Substitutions in a nanobody against a killer toxin-like crystallin domain

The target is a Streptomyces killer toxin-like beta/gamma crystallin domain-containing protein from Pseudonocardiaceae, possibly just one domain of it.

Target sequence: MAVAGLAAAVLMPGTAQAIGDGTCTTLRGTSGGSAYVCGDYWRSGSLYDGTYEIRSSNLYVQYQANGGRWITIGGKGTTGDGGFEQLRTFYLRACTYNGSSCGGAW

Starting nanobody, numbered sequentially along the chain: EVQLVESGGGLVQPGGSLRLSCAASGGISRYSTYGWFRQAPGKEREFVAAIRLYDGSTAYADSVKGRFTISADNSKNTAYLQMNSLKPEDTAVYYCAKGLGRNFYDWGQGTLVTVSS

Every structure and binding effect described here is a computed prediction rather than a measurement.

1. L100V, in the binder's CDR3, is predicted to bind better than the starting design and becomes the reference. Leucine lies against target strand residues C38, T51 and Y52, whereas valine meets C38 and G39, and binder R52 gains contact with target L6. The shorter, branched side chain may let the loop sit more comfortably against the strands.

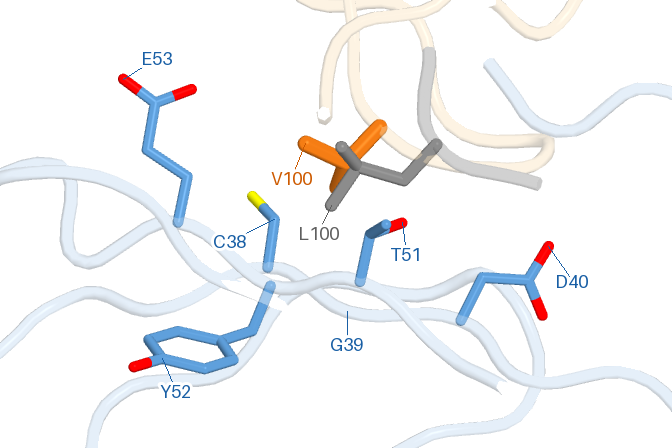
L100V beside target C38, G39, T51 and Y52, with the old side chain gray, the new one orange and target residues blue. Only one of the repeated predictions is pictured each time, with dashes for its possible hydrogen bonds; the discussion ignores those that don't recur across predictions.

2. With S29N in CDR1 and V100P in CDR3, the modelled interface deteriorates sharply. In the reference, binder S29 hydrogen-bonds to target D81 and V100 rests against target C38 and G39. The variant cannot be placed reliably, so its contacts are unknown. Proline could distort the loop, or asparagine could spoil the hydrogen bond.

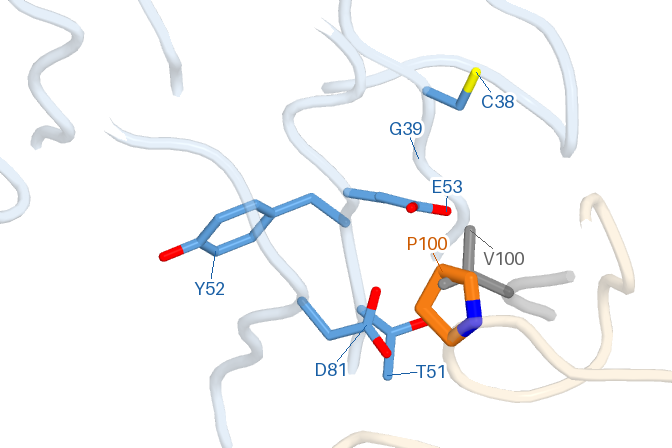
V100P with target C38, G39, T51 and Y52.

3. V100F and R102P, both in CDR3, are strongly disfavored by the calculation, and no dependable binding mode emerges. Binder R102 normally holds target D40 through a salt bridge and a backbone hydrogen bond, and also pairs with the backbone of target V3. Proline cannot supply the charge, and phenylalanine may crowd the valine's site; either could be responsible.

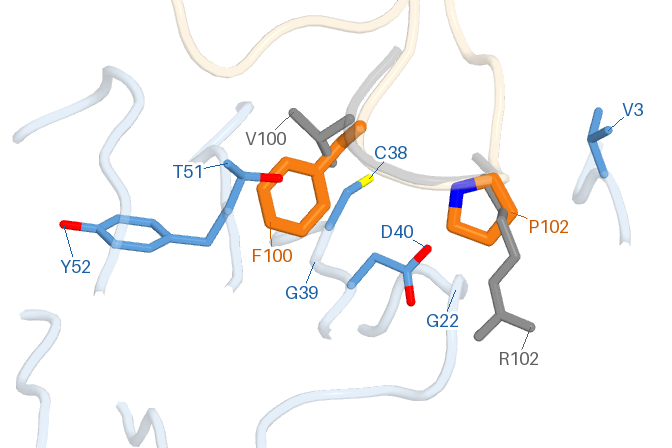
R102P and V100F, laid onto the earlier design's pose, near target C38, G39 and D40.

4. D106Q, at the end of CDR3, is expected to hurt. The aspartate forms a salt bridge with target R55, which the neutral glutamine only grazes. Binder K98 is no longer close to the like charge of R55, but any relief seems insufficient to repay the lost ion pair.

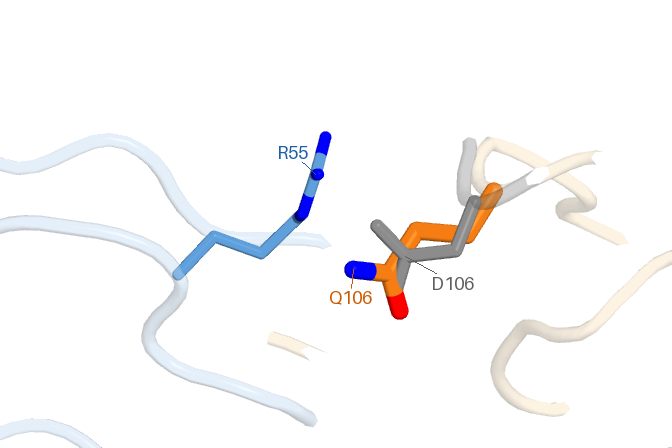
D106Q next to target R55.

5. The CDR3 substitution N103D is predicted to bind much worse. Asparagine hydrogen-bonds to the backbone of target G22 and T23; aspartate stays against both residues without those bonds. A carboxylate cannot donate hydrogen bonds as an amide does, and it is costly to shield from water without a partner, which may explain the size of the loss.

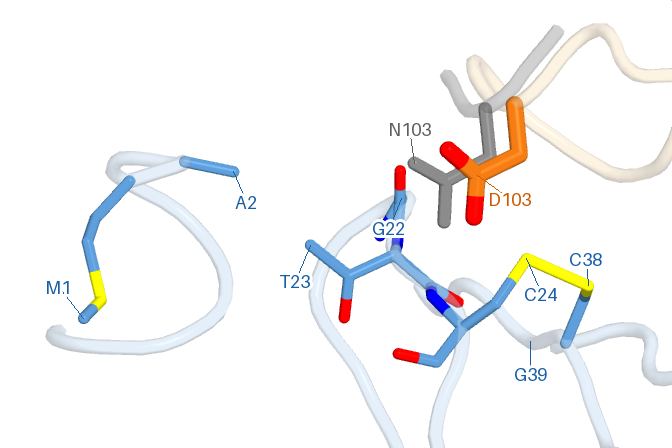
N103D beside target G22, T23 and C24.

6. Combining D55H in CDR2 with R102Y in CDR3 gives a variant that is far inferior by the score, with no trustworthy placement. Binder D55 only brushes target W42, while R102 supplies the salt bridge to target D40. Losing that bridge is a natural suspect, although the histidine may contribute too.

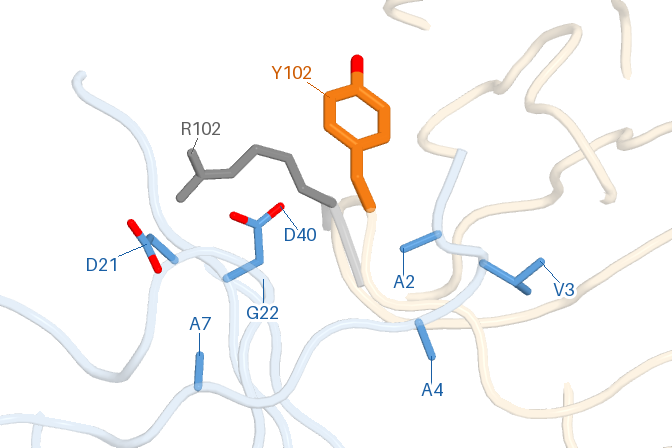
R102Y near target V3, G22 and D40.

7. G101S and R102L, neighbors in CDR3, are expected to hurt badly, and the prediction settles on no clear complex. Binder G101 lies lightly against target L6, D40 and T51, where an added side chain might restrict the backbone. Leucine retains some of arginine's nonpolar bulk but offers target D40 no charge. The two effects cannot be separated.

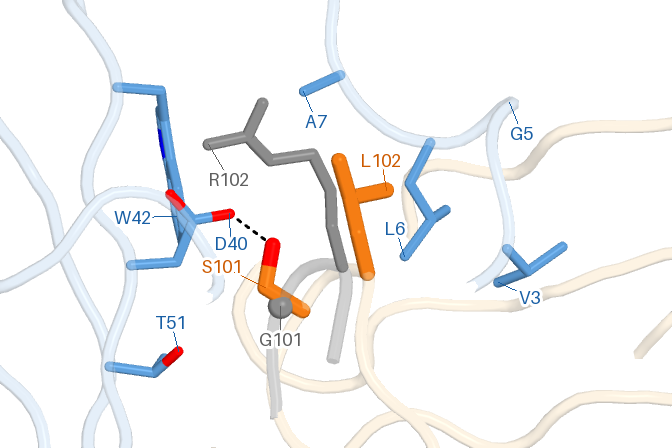
R102L and G101S with target L6, D40 and T51.

8. R52Q in CDR2 together with Y105G in CDR3 is disfavored by the calculation. The glutamine keeps contact with target W42 but loses L6. Glycine gives up the tyrosine's contacts with target C24 and C38 and its hydrogen bond to E53, making a backbone hydrogen bond to R55 instead. Binder Y54 also loses its bond to target E85. New links, including binder R30 to target E85 and binder S32 to target D81, may soften these losses.

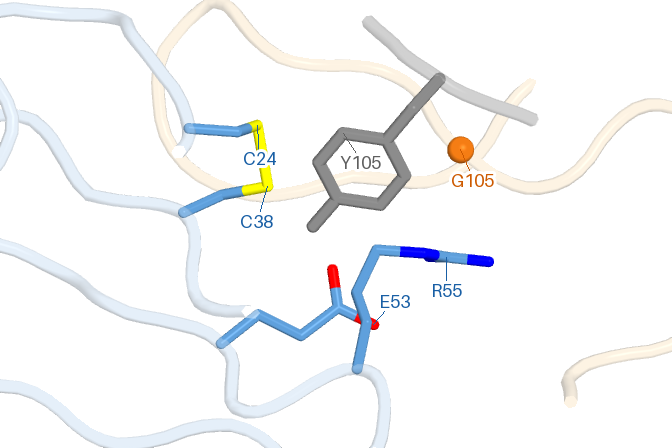
Y105G with target C24, C38, E53 and R55.

9. When R52S is made alone in CDR2, the modelled interface deteriorates severely and the binder's position becomes uncertain. The arginine lies along target W42 and L6. Since glutamine still reaches W42 in variant 8, a plausible reading is that this position needs enough length to meet the indole ring, and serine is too short.

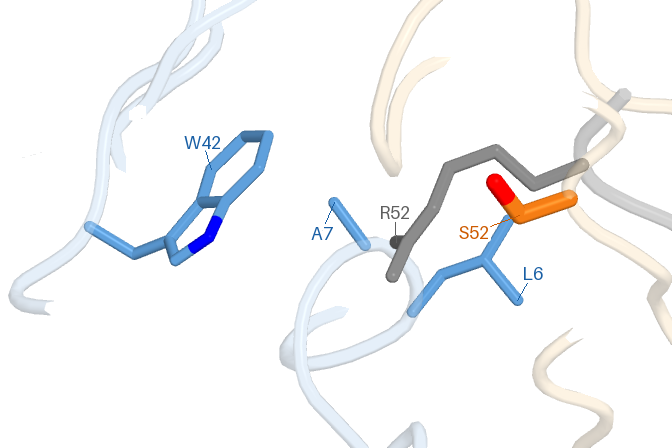
R52S near target L6, A7 and W42.

10. Y31V in CDR1 plus F104G in CDR3 is predicted to bind far worse, without a credible docked arrangement. Binder Y31 covers target T51, D81, G82 and G83, where the glycines leave a flat surface suited to a ring. Binder F104 touches target V3 and shares a backbone hydrogen bond with M1. Both aromatic rings go at once, so their individual importance is unresolved.

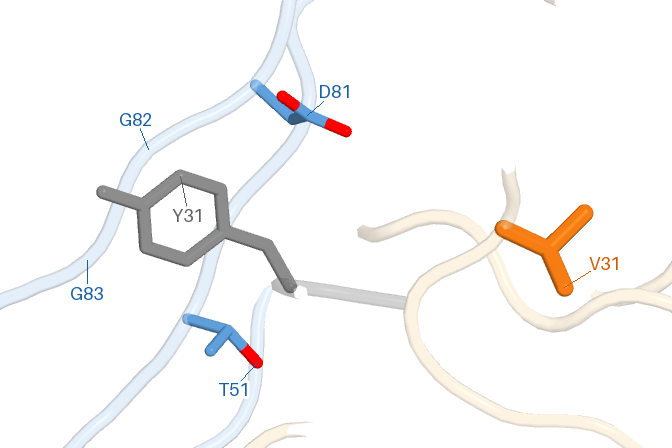
Y31V, laid onto the earlier design's pose, over target T51, D81, G82 and G83.

11. Y105A, alone in CDR3, is strongly disfavored by the calculation. Alanine retains contact with target R55 but loses C24, C38 and the hydrogen bond to E53, and a new salt bridge from binder K98 to target D81 does not rescue it. The tyrosine's ring and hydroxyl therefore appear to matter. Variant 8 loses the same side chain at lower cost, perhaps because of its different new contacts.

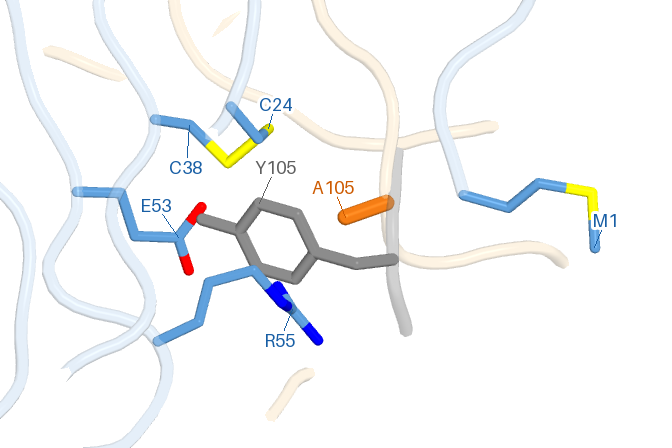
Y105A with target C24, C38, E53 and R55.

12. The CDR2 substitution D55Y is expected to hurt considerably. Where aspartate only skims target W42, tyrosine lies against both W42 and D49, but neighboring binder Y54 loses its own contact with W42. The new ring may displace a more useful one. Adding contact at one position does not necessarily improve the interface as a whole.

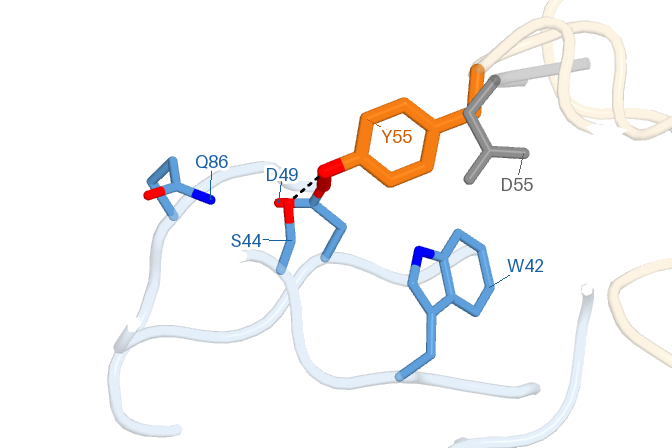
D55Y beside target W42 and D49.

13. With A50Y in CDR2 and N103G in CDR3, the modelled interface improves, and this variant becomes the reference, keeping V100. Binder A50 has marginal contact with target L6, and the tyrosine has no consistent target partner. Glycine surrenders the hydrogen bonds to target G22 and T23 and only brushes G22 and D40, while binder R52 and A59 leave target L6. These contacts do not explain the gain. Glycine might ease the CDR3 turn, or tyrosine might support the loops from within, but neither is tested alone.

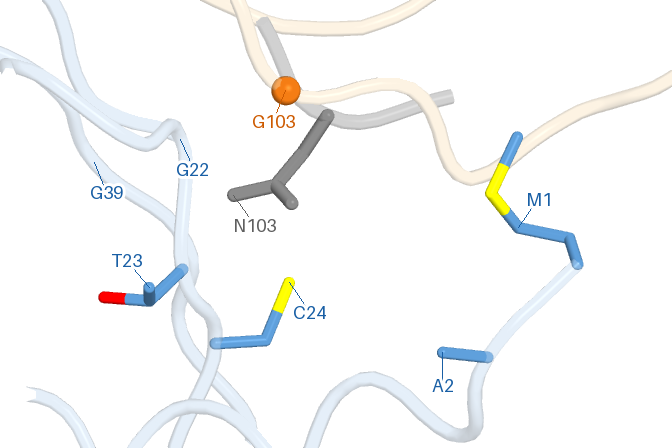
N103G near target G22, T23, C24 and G39.

14. Y31R in CDR1 and Y54L in CDR2 make a variant that is far inferior by the score and has no reliable orientation on the target. Binder Y31 covers target T51 and D81 to G83; Y54 contacts target W42 and T51 and hydrogen-bonds to E85. Arginine is more flexible than a ring, and leucine has no hydroxyl, so either substitution could undermine this side of the interface.

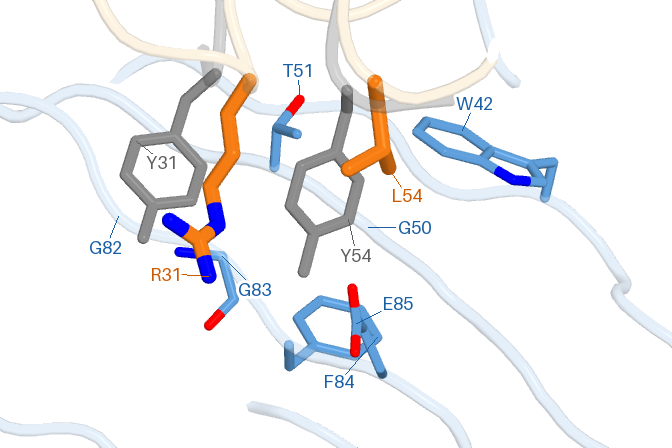
Y31R and Y54L with target W42, T51, G82, G83 and E85.

15. V100L, which restores the original CDR3 residue, is predicted to bind worse. In the current reference, valine contacts target C38, G39, T51 and Y52. Leucine loses G39 and reaches E53, the binder shifts, and binder Y105 no longer lies snugly against E53. Despite new hydrogen bonds from binder Y31 and Y54, the result agrees with variant 1 and suggests that the site suits a compact side chain.

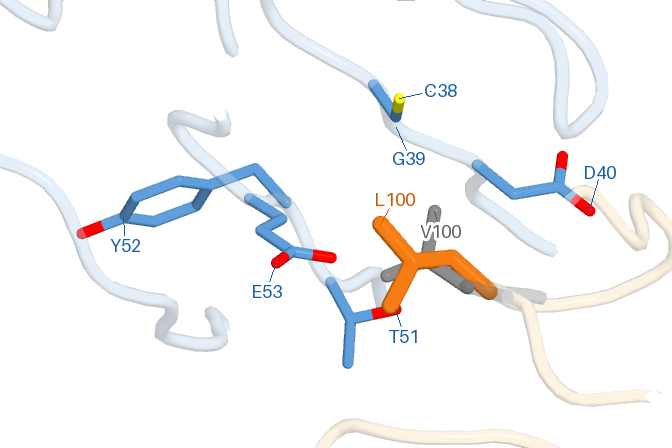
V100L among target C38, G39, T51, Y52 and E53.

16. D55V in CDR2 with G103Q in CDR3 is heavily disfavored by the calculation. The valine contacts target E85, in place of aspartate's faint touch on W42. Glutamine fills space against target G22, T23 and C24, while the binder moves and its Y105 loses C24. The glutamine may compete with that tyrosine, though the valine could also drive the shift.

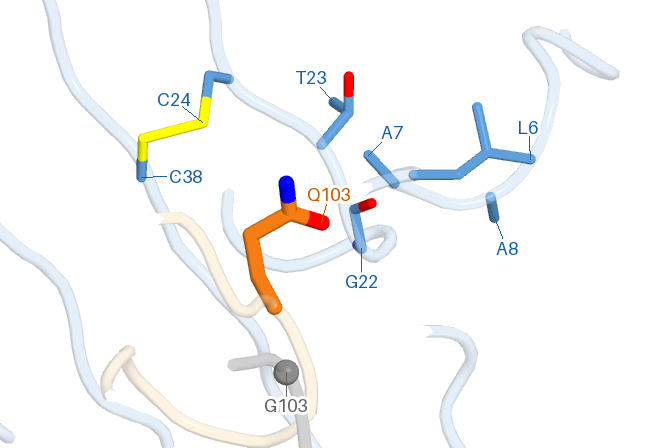
G103Q beside target G22, T23 and C24.

17. R52Y in CDR2 and F104W in CDR3 are expected to hurt greatly, leaving the complex poorly defined. In the reference, binder R52 rests on target W42, and F104 has only glancing contact with target M1. A rigid ring may not follow arginine's path along W42, and tryptophan may crowd its own loop, but the pair cannot show which matters.

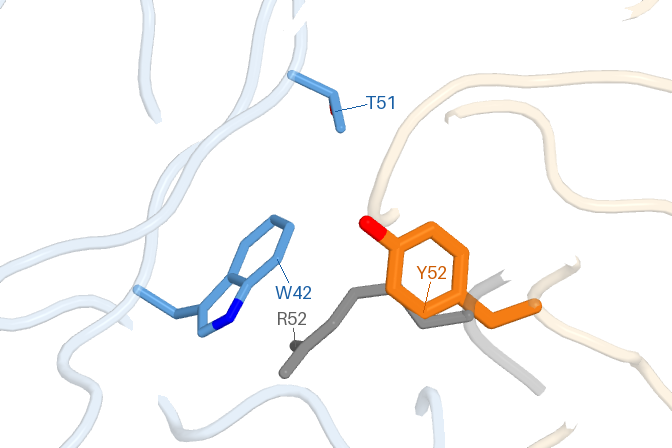
R52Y near target W42 and T51.

18. Y31K in CDR1 combined with D106G in CDR3 is predicted to bind much worse, and no convincing binding geometry is found. The variant removes both the ring over target G82 and G83 and the salt bridge to target R55. Variant 4 already suggests a cost for losing that bridge, and lysine is probably a poor replacement on a flat patch.

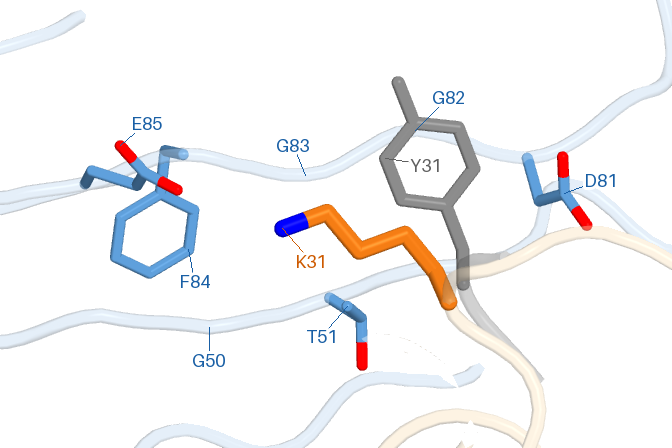
Y31K, laid onto the earlier design's pose, over target T51, D81, G82 and G83.

19. With T33V in CDR1 and V100L in CDR3, the modelled interface deteriorates drastically and the binder has no well-supported position. Binder T33 makes no persistent target contact, whereas V100 sits against target C38, G39, T51 and Y52. Leucine alone costs less in variant 15, so T33V seems to add harm, perhaps because the threonine hydroxyl helps organize the binder's loops.

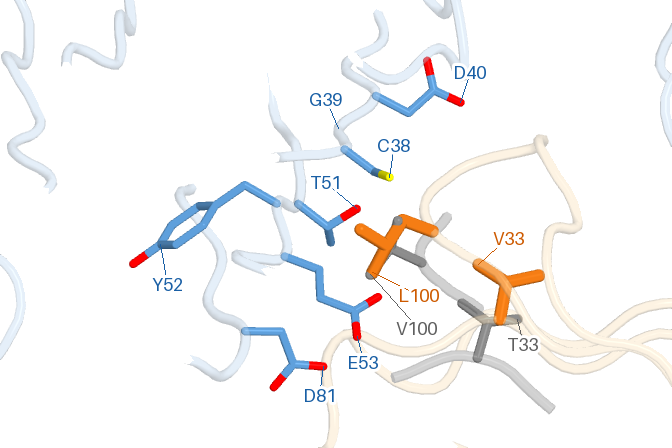
V100L and T33V with target C38, G39, T51, Y52 and D81.

The best design is variant 13, carrying A50Y, L100V and N103G. It is predicted to bind far better than the starting nanobody, with moderate confidence in the modelled interface.

Final sequence: EVQLVESGGGLVQPGGSLRLSCAASGGISRYSTYGWFRQAPGKEREFVAYIRLYDGSTAYADSVKGRFTISADNSKNTAYLQMNSLKPEDTAVYYCAKGVGRGFYDWGQGTLVTVSS

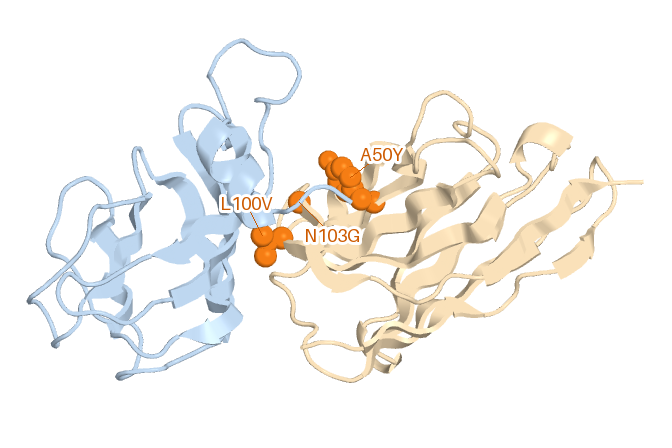
The whole final complex, with the target pale blue, the binder pale orange and the side chains that differ from the start as orange spheres.

The predictions favor a binder whose CDR3 fits closely against the target's strands. Position 100 does best with a compact, branched valine against target C38, G39, T51 and Y52. Position 105 calls for a tyrosine that spans target C24, C38 and R55 and hydrogen-bonds to E53, and position 106 for a negative charge opposite R55. Binder K98 and R102 form salt bridges with target E53 and D40, although K98 is never varied and R102 changes only alongside other substitutions. Glycine at 103 with tyrosine at 50 is favored as a pair.

In the other loops, the predictions favor a long side chain at binder position 52 against target W42. They also support keeping binder Y31 over target G82 and G83, and the hydrogen bonds from binder S29 to target D81 and binder Y54 to target E85, though this evidence comes from paired substitutions.

The calculation argues against leucine at binder position 100, aspartate at 103, serine at 52, tyrosine at 55, and loss of the ring at 105 or the charge at 106. Even residues with little target contact, such as binder T33 and D55, appear best left as they are.